Researcher: The target is a bacterial DUF559 domain-containing protein. I have two sequences, the target's and that of the 82-residue minibinder we start from.

Target sequence: MKKLKKYKCENCDRPINHQGKCLKCNSIVKHEREYFINHLLSKILNIEAIDHKKIQIEIKDILTKAGYYVEIEKKIKAKRSGKIDLFAERNNFSIGIEIDHSVMRWKSIDKLNTLKANLSIYILKSRNINIKRTKSRLNLIKTKTILIYLSNKHIRKINL

Starting binder sequence: SKEEALAVFRAASGNDPAKAAEMYEALQNGDYKKLKPLADYYQGEDDNPPSDEERQDTLEMYADYLGMDEASVRDMIKEAAQ

Modeller: The structures and the effects discussed here are all computed, the effects from scoring the modelled interface, and none has been measured in an experiment.

Researcher: The first round is Y41F, on the binder's third helix. It takes one hydroxyl off an aromatic ring. What happens?

Modeller: Predicted binding is much weaker, so the starting design stays the current lead. Tyr41 hydrogen-bonds to the target's Ser136 and Arg137. Phenylalanine keeps the ring but cannot make those bonds, and the model no longer places the binder with confidence. The likely reason is the lost hydroxyl, which leaves a nonpolar ring edge facing polar and charged partners.

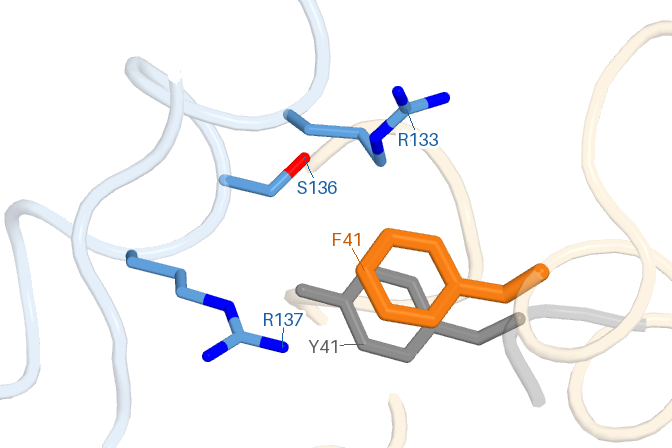
Close-up of Y41F, with the old side chain in gray, the new one in orange and the target's Arg133, Ser136 and Arg137 in blue. Throughout, dashed lines are the polar contacts of just the one model drawn; the text goes by what most predictions agree on, which may be fewer bonds.

Researcher: Next is A7I, on the first helix. What does alanine do there, and what does a larger, branched side chain change?

Modeller: This replacement is expected to hurt, and the starting design remains the lead. Ala7 makes only slight contact with the target's Asn139 and Leu140. With isoleucine in its place, the modelled pose becomes unreliable, so no new contacts can be read from it. My inference is that the added bulk does not fit in the space the small alanine occupies.

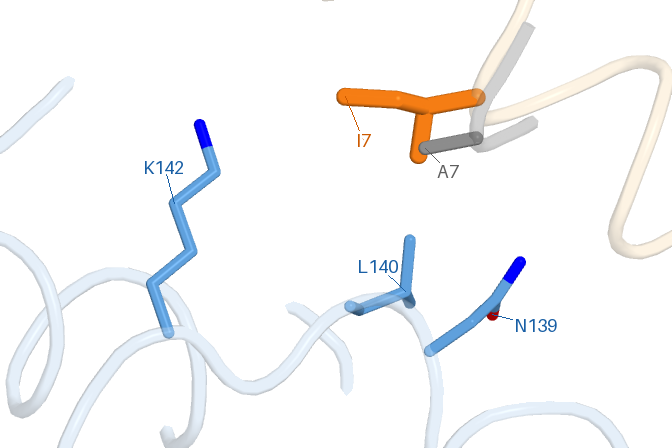
Close-up of A7I beside the target's Asn139, Leu140 and Lys142.

Researcher: Now E53S, at the start of the fourth helix. A negative side chain becomes a short, neutral one.

Modeller: It is predicted to be neutral, and the current lead is unchanged. Glu53 forms a salt bridge with the target's Arg105, while Ser53 holds no lasting contact with the target at all. Since losing the bridge costs almost nothing in the prediction, that charge pair probably contributes little here.

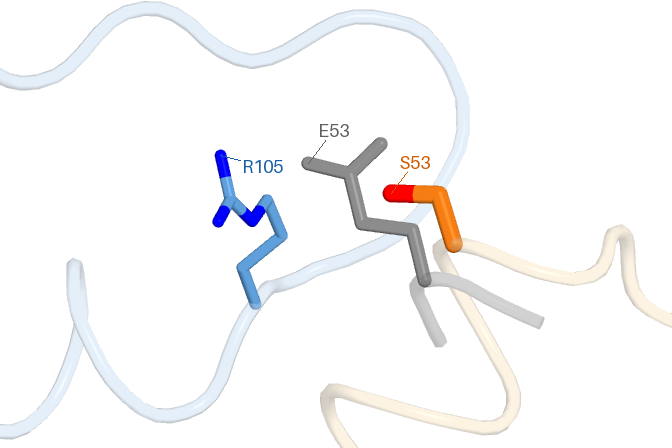
Close-up of E53S beside the target's Arg105.

Researcher: S13T is also on the first helix. It adds one methyl group and keeps the hydroxyl. Does position 13 touch the target?

Modeller: Not steadily, either before or after, yet the replacement is predicted to be beneficial. The starting design plus S13T becomes the current lead. The contacts do not explain the gain. In fact a few disappear elsewhere: Glu54 no longer packs against the target's Arg133, and Asp57 loses its packing on Trp106 and a hydrogen bond to the backbone of Lys107.

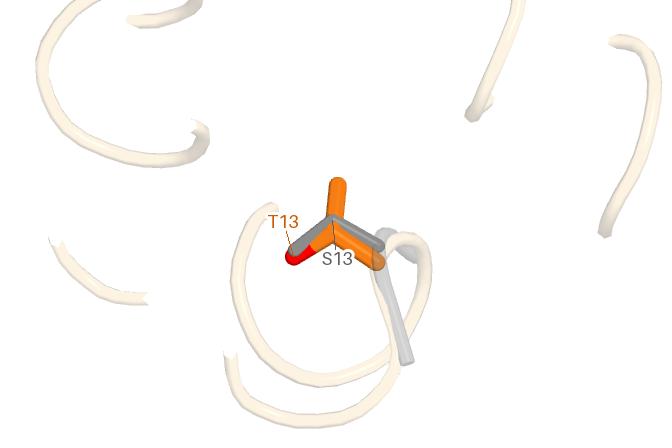
Close-up of S13T; no target residue is close enough to be drawn.

Researcher: On that lead, the next round is P50K, in the loop before the fourth helix. What does proline do there, and how does lysine compare?

Modeller: There is a predicted loss, and the S13T design stays in the lead. Pro50 packs against the target's Arg133. Lysine puts a second positive charge close to that arginine, and repulsion between the two is the probable cause. The binder's Glu45 does pick up a salt bridge with Arg133, but this does not make up the difference.

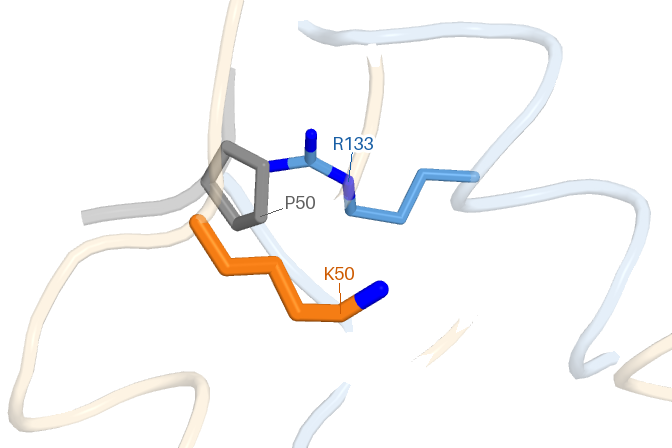
Close-up of P50K beside the target's Arg133.

Researcher: D57E, in the fourth helix, keeps the negative charge and lengthens the side chain by one carbon. Does the target notice?

Modeller: Very much so: the change is predicted to diminish binding by a wide margin, and the lead does not move. Asp57 does several jobs at once. It packs on the target's Arg105, hydrogen-bonds to the backbone of Trp106 and forms a salt bridge with Arg137. With glutamate, the model finds no pose it can trust. The charge is the same, so the extra length is the likelier problem.

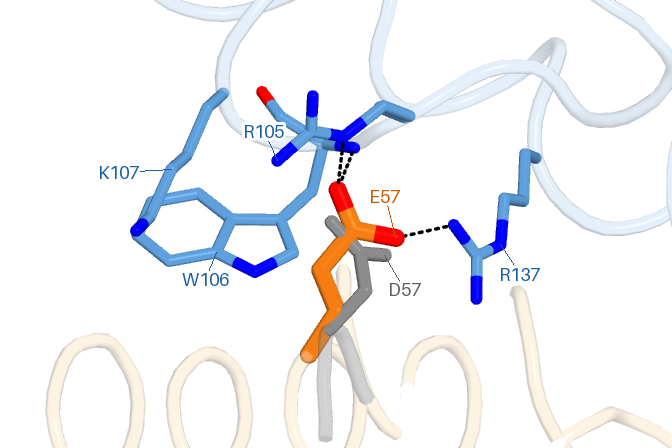
Close-up of D57E beside the target's Arg105, Trp106, Lys107 and Arg137.

Researcher: Position 50 comes up again with P50M, which is flexible and greasy but carries no charge. How does that compare with proline?

Modeller: Predicted binding is weaker again, and the S13T design is still the one to beat. Met50 packs on the target's Arg133 just as Pro50 does. Other contacts even appear: Glu45 bridges to Arg133, Glu53 bridges to Arg105, and Asp57 packs on Trp106. Only Tyr41's packing on Ser136 goes. The contact list therefore does not account for the loss. One possibility is that the loop benefits from proline's rigidity, which neither methionine nor lysine offers.

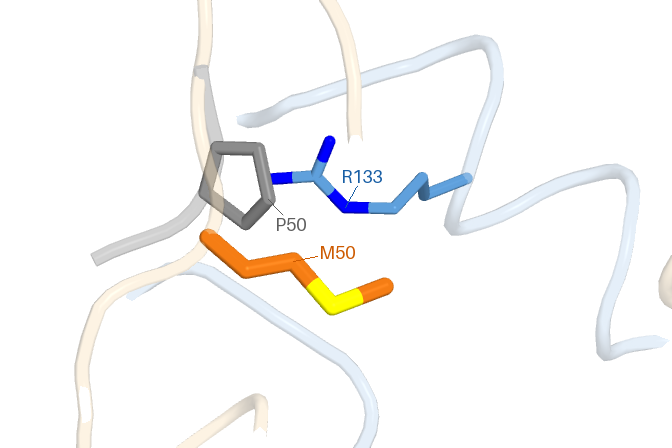
Close-up of P50M beside the target's Arg133.

Researcher: E60P places a proline inside the fourth helix. What is Glu60 doing before the change?

Modeller: Glu60 packs on the target's Arg80 and Trp106 and forms salt bridges with Arg80 and Lys107. Replacing it is predicted to be strongly deleterious, so the lead is kept. No dependable pose remains. Proline tends to break helices, and it also removes the negative charge; this single variant cannot say which matters more.

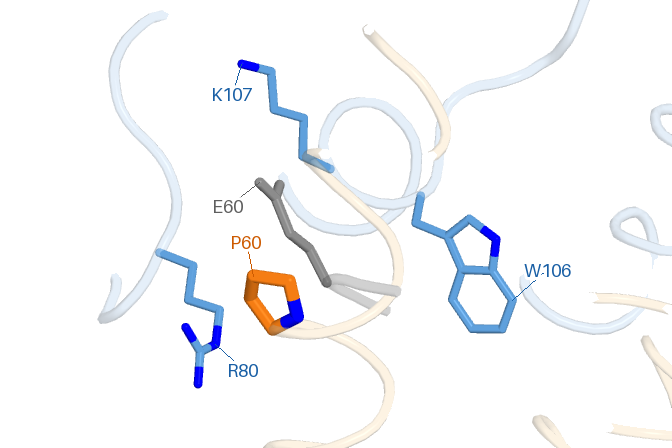
Close-up of E60P beside the target's Arg80, Trp106 and Lys107.

Researcher: Back on the first helix, A11M swaps a small side chain for a long, nonpolar one. What is within its reach?

Modeller: A large predicted gain follows, and the current lead now carries S13T + A11M. Ala11 only grazes the target's Ser136 and Asn139. Met11 packs against Ser136, Arg137 and Leu140, so it probably fills space that alanine left open. Tyr41 gives up its hydrogen bond to Ser136 in the process, but the balance is still strongly favorable.

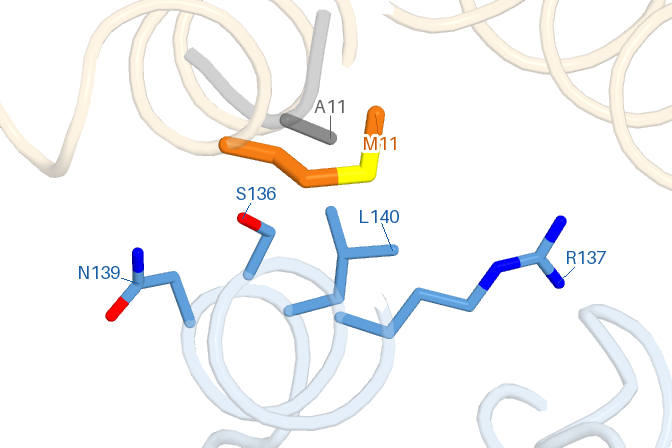
Close-up of A11M beside the target's Ser136, Arg137, Asn139 and Leu140.

Researcher: Position 53 returns on this new lead, now as E53H. Serine was tolerated there on the original design. Is histidine?

Modeller: No, predicted binding is far weaker, and the S13T + A11M design holds its place. Glu53 again bridges to the target's Arg105, and with histidine the confident pose is gone. Losing the negative charge cannot be the whole story, because serine loses it too. Histidine's bulkier ring may be the difference, though the two replacements were modelled on different leads.

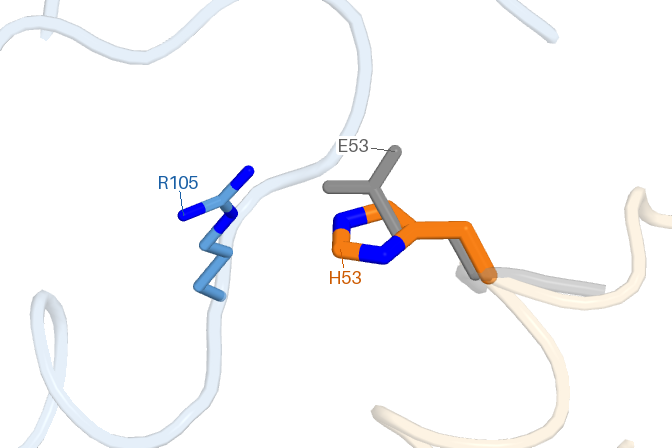
Close-up of E53H, with the variant laid onto the earlier design's pose, beside the target's Arg105.

Researcher: P50K also gets a second round, this time with Met11 in place. Does the new background change the answer?

Modeller: It is expected to hurt, and by more than it did before, so the lead stands. Pro50's packing on the target's Arg133 is again replaced by a lysine close to a like charge, which remains the plainest explanation. Around it, Tyr41 regains a hydrogen bond to Ser136, Glu60 packs on Arg80 and Glu70 bridges to Arg80. Against that, Met11 loses its packing on Leu140 and Glu60 its packing on Trp106.

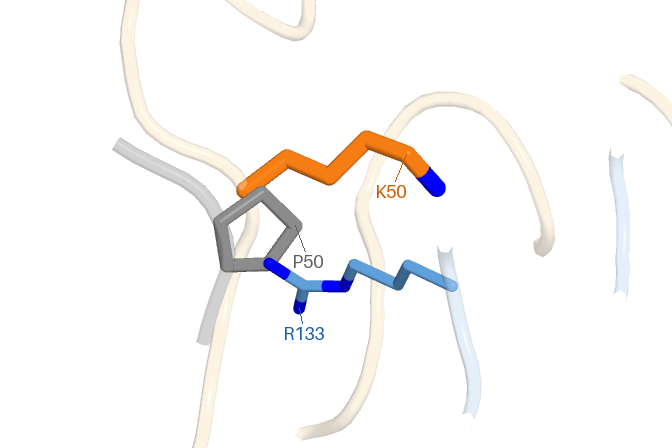
Close-up of P50K on the later lead, beside the target's Arg133.

Researcher: N48L sits in the same loop, two residues earlier. A polar side chain becomes a nonpolar one. What is at stake?

Modeller: Very little, it seems: the replacement is predicted to be neutral, and the lead is retained. The contact at Asn48 is a hydrogen bond from the binder's own backbone to the target's Arg133, not one made by the side chain. In the variant that bond is absent, and Leu48 packs on Asn130 instead. Ala7's backbone also gains a hydrogen bond to Asn139, and Tyr41 gains one to Ser136. These gains may offset the loss.

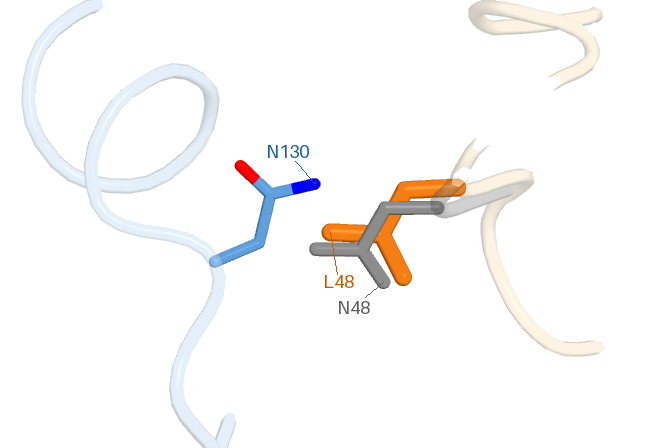
Close-up of N48L beside the target's Asn130.

Researcher: D57E is tried once more, on the lead with Met11. Can glutamate now do aspartate's work?

Modeller: On paper it does, yet predicted binding is still weaker and the lead does not change. This time the pose is readable. Glu57 packs on the target's Arg105 and Trp106, bonds to the backbone of Trp106 and keeps the salt bridge with Arg137. Elsewhere, Ala7's backbone bonds to Asn139 and Met61 packs on Arg137, while Met11 loses Leu140. That one loss may contribute, but the contacts do not settle the matter. A slightly too long side chain would fit both rounds.

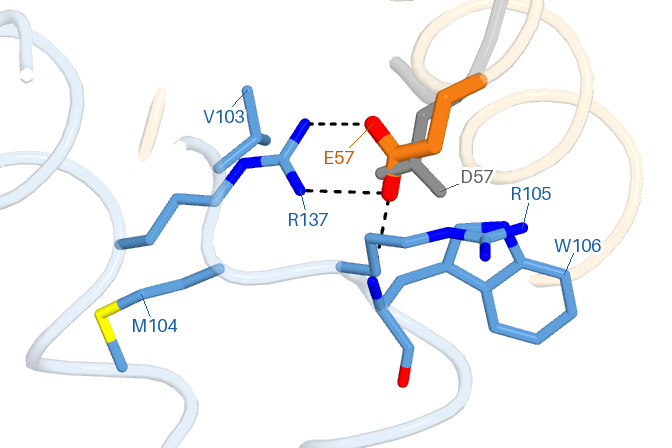
Close-up of D57E on the later lead, beside the target's Val103, Met104, Arg105, Trp106 and Arg137.

Researcher: E54D makes the opposite change in the same helix, keeping the charge on a shorter side chain. What does Glu54 hold?

Modeller: It packs on the target's Val103 and Arg133 and forms a salt bridge with Arg133. Shortening it makes no real difference to predicted binding, and the lead remains as it was. Asp54 keeps all of those contacts and adds a salt bridge with Arg137. Ala7's backbone and Tyr41 gain hydrogen bonds to Asn139 and Ser136, while Met11 stops packing on Leu140. The preserved negative charge is probably why the change is tolerated.

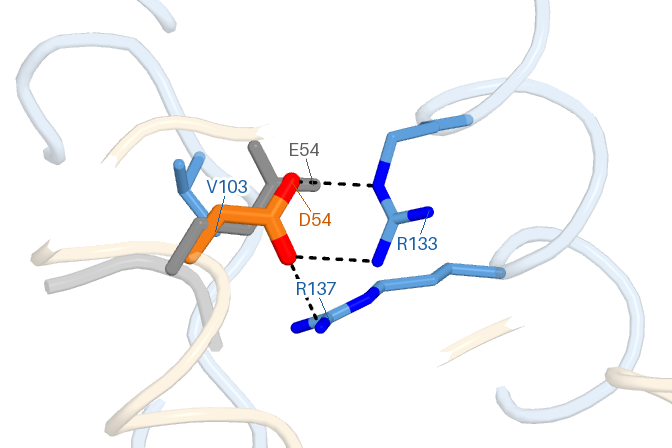
Close-up of E54D beside the target's Val103, Arg133 and Arg137.

Researcher: And E54P, at the same position?

Modeller: That is predicted to be highly deleterious, and the lead survives unchanged. The packing on Val103 and Arg133 and the bridge to Arg133 can no longer be relied on, because the pose itself is uncertain. Proline has no charge to offer Arg133 and is also a poor fit for most helix positions; either could be responsible.

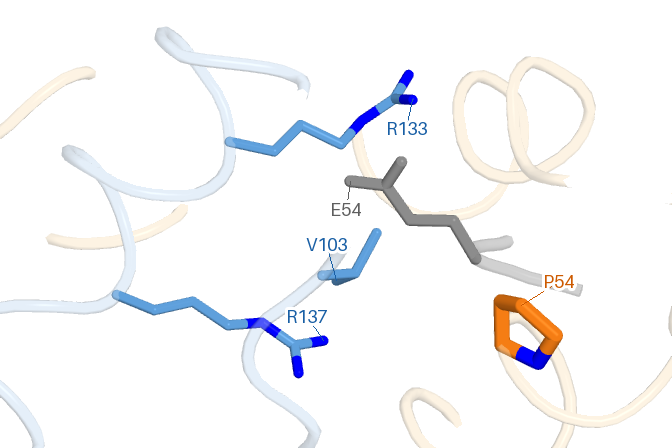
Close-up of E54P beside the target's Val103, Arg133 and Arg137.

Researcher: D57L takes the charge away from position 57 altogether. What is left?

Modeller: Only faint contact with the target's Arg105 and Trp106. A large predicted loss results, and the S13T + A11M design still leads. The bond to Trp106's backbone and the salt bridge with Arg137 both vanish, and Met11 also loses Leu140. A nonpolar side chain cannot replace those polar contacts, which is the simplest reading.

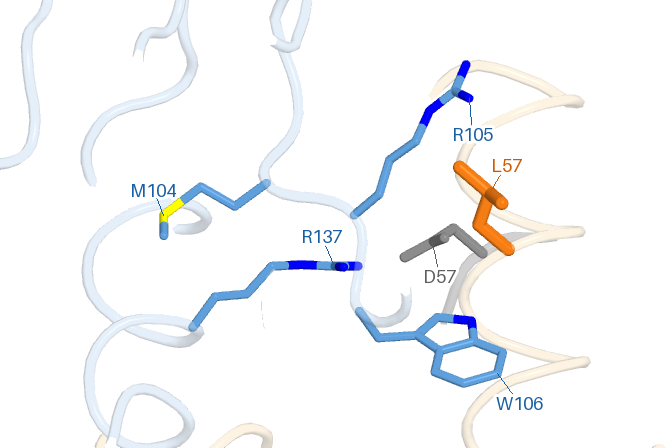
Close-up of D57L beside the target's Met104, Arg105, Trp106 and Arg137.

Researcher: D64N, further along the fourth helix, trades a charged side chain for a neutral one of nearly the same shape. Does Asp64 need its charge?

Modeller: Apparently not: the replacement is predicted to boost binding, and the lead becomes S13T + A11M + D64N. Asp64 bridges to the target's Arg80 and packs on Trp106. Asn64 gives up the bridge and keeps the packing. Met61 and Tyr65 now both pack on Leu140, and that added nonpolar contact may account for the gain.

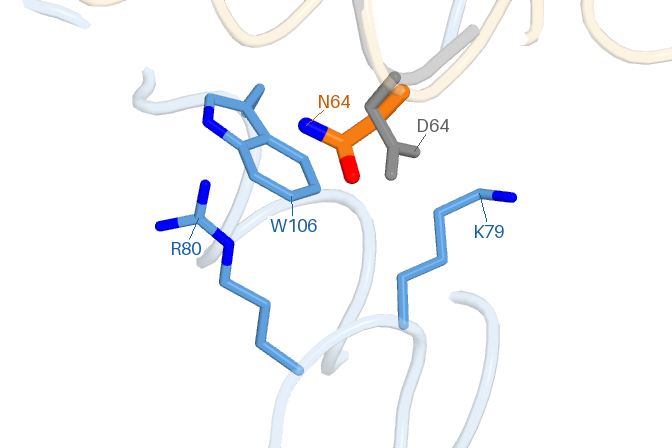
Close-up of D64N beside the target's Lys79, Arg80 and Trp106.

Researcher: Where does that leave the design overall?

Modeller: That lead is the overall best, with predicted binding far stronger than the starting design's and a confident modelled interface.

Final binder sequence: SKEEALAVFRMATGNDPAKAAEMYEALQNGDYKKLKPLADYYQGEDDNPPSDEERQDTLEMYANYLGMDEASVRDMIKEAAQ

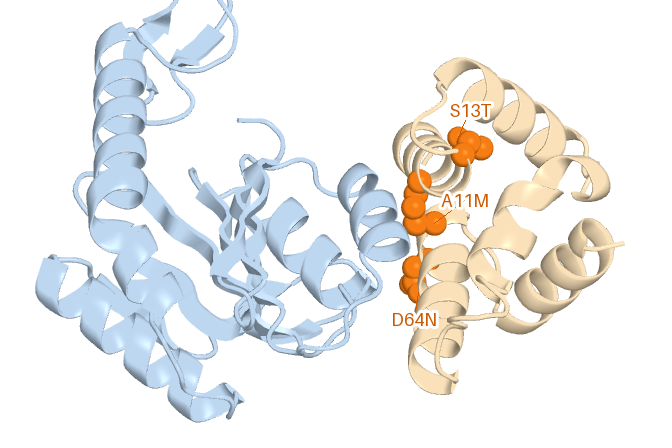
The whole final complex, with the target in pale blue, the binder in pale orange and the side chains that differ from the start as orange spheres.

Researcher: So what does this target want from a binder?

Modeller: The predictions favor a mostly acidic and polar surface facing the target's arginines, with nonpolar side chains at chosen points. Position 57 is the most demanding: aspartate is favored, glutamate is worse in both rounds, and leucine is much worse. Position 54 wants a negative charge, of either length, to meet Arg133. Position 41 wants tyrosine with its hydroxyl, since the ring alone does not suffice.

For nonpolar contact, position 11 favors a long side chain such as methionine against Ser136, Arg137 and Leu140. At position 7, by contrast, isoleucine is unfavorable where alanine is accepted. Position 50 favors proline beside Arg133: methionine is worse, and lysine is worse on both leads.

Some positions are more forgiving. Position 48 accepts asparagine or leucine. Position 53 tolerates serine but not histidine, with the caveat about different backgrounds. Position 64 does better with neutral asparagine than with aspartate, so not every salt bridge is worth keeping. Threonine at 13 helps for reasons the contacts do not show.

What to avoid is positive charge near Arg133, and proline at positions 54 and 60 of the fourth helix. Glu60 itself looks useful against Trp106, but only proline was tried there, so the best side chain for that position remains open.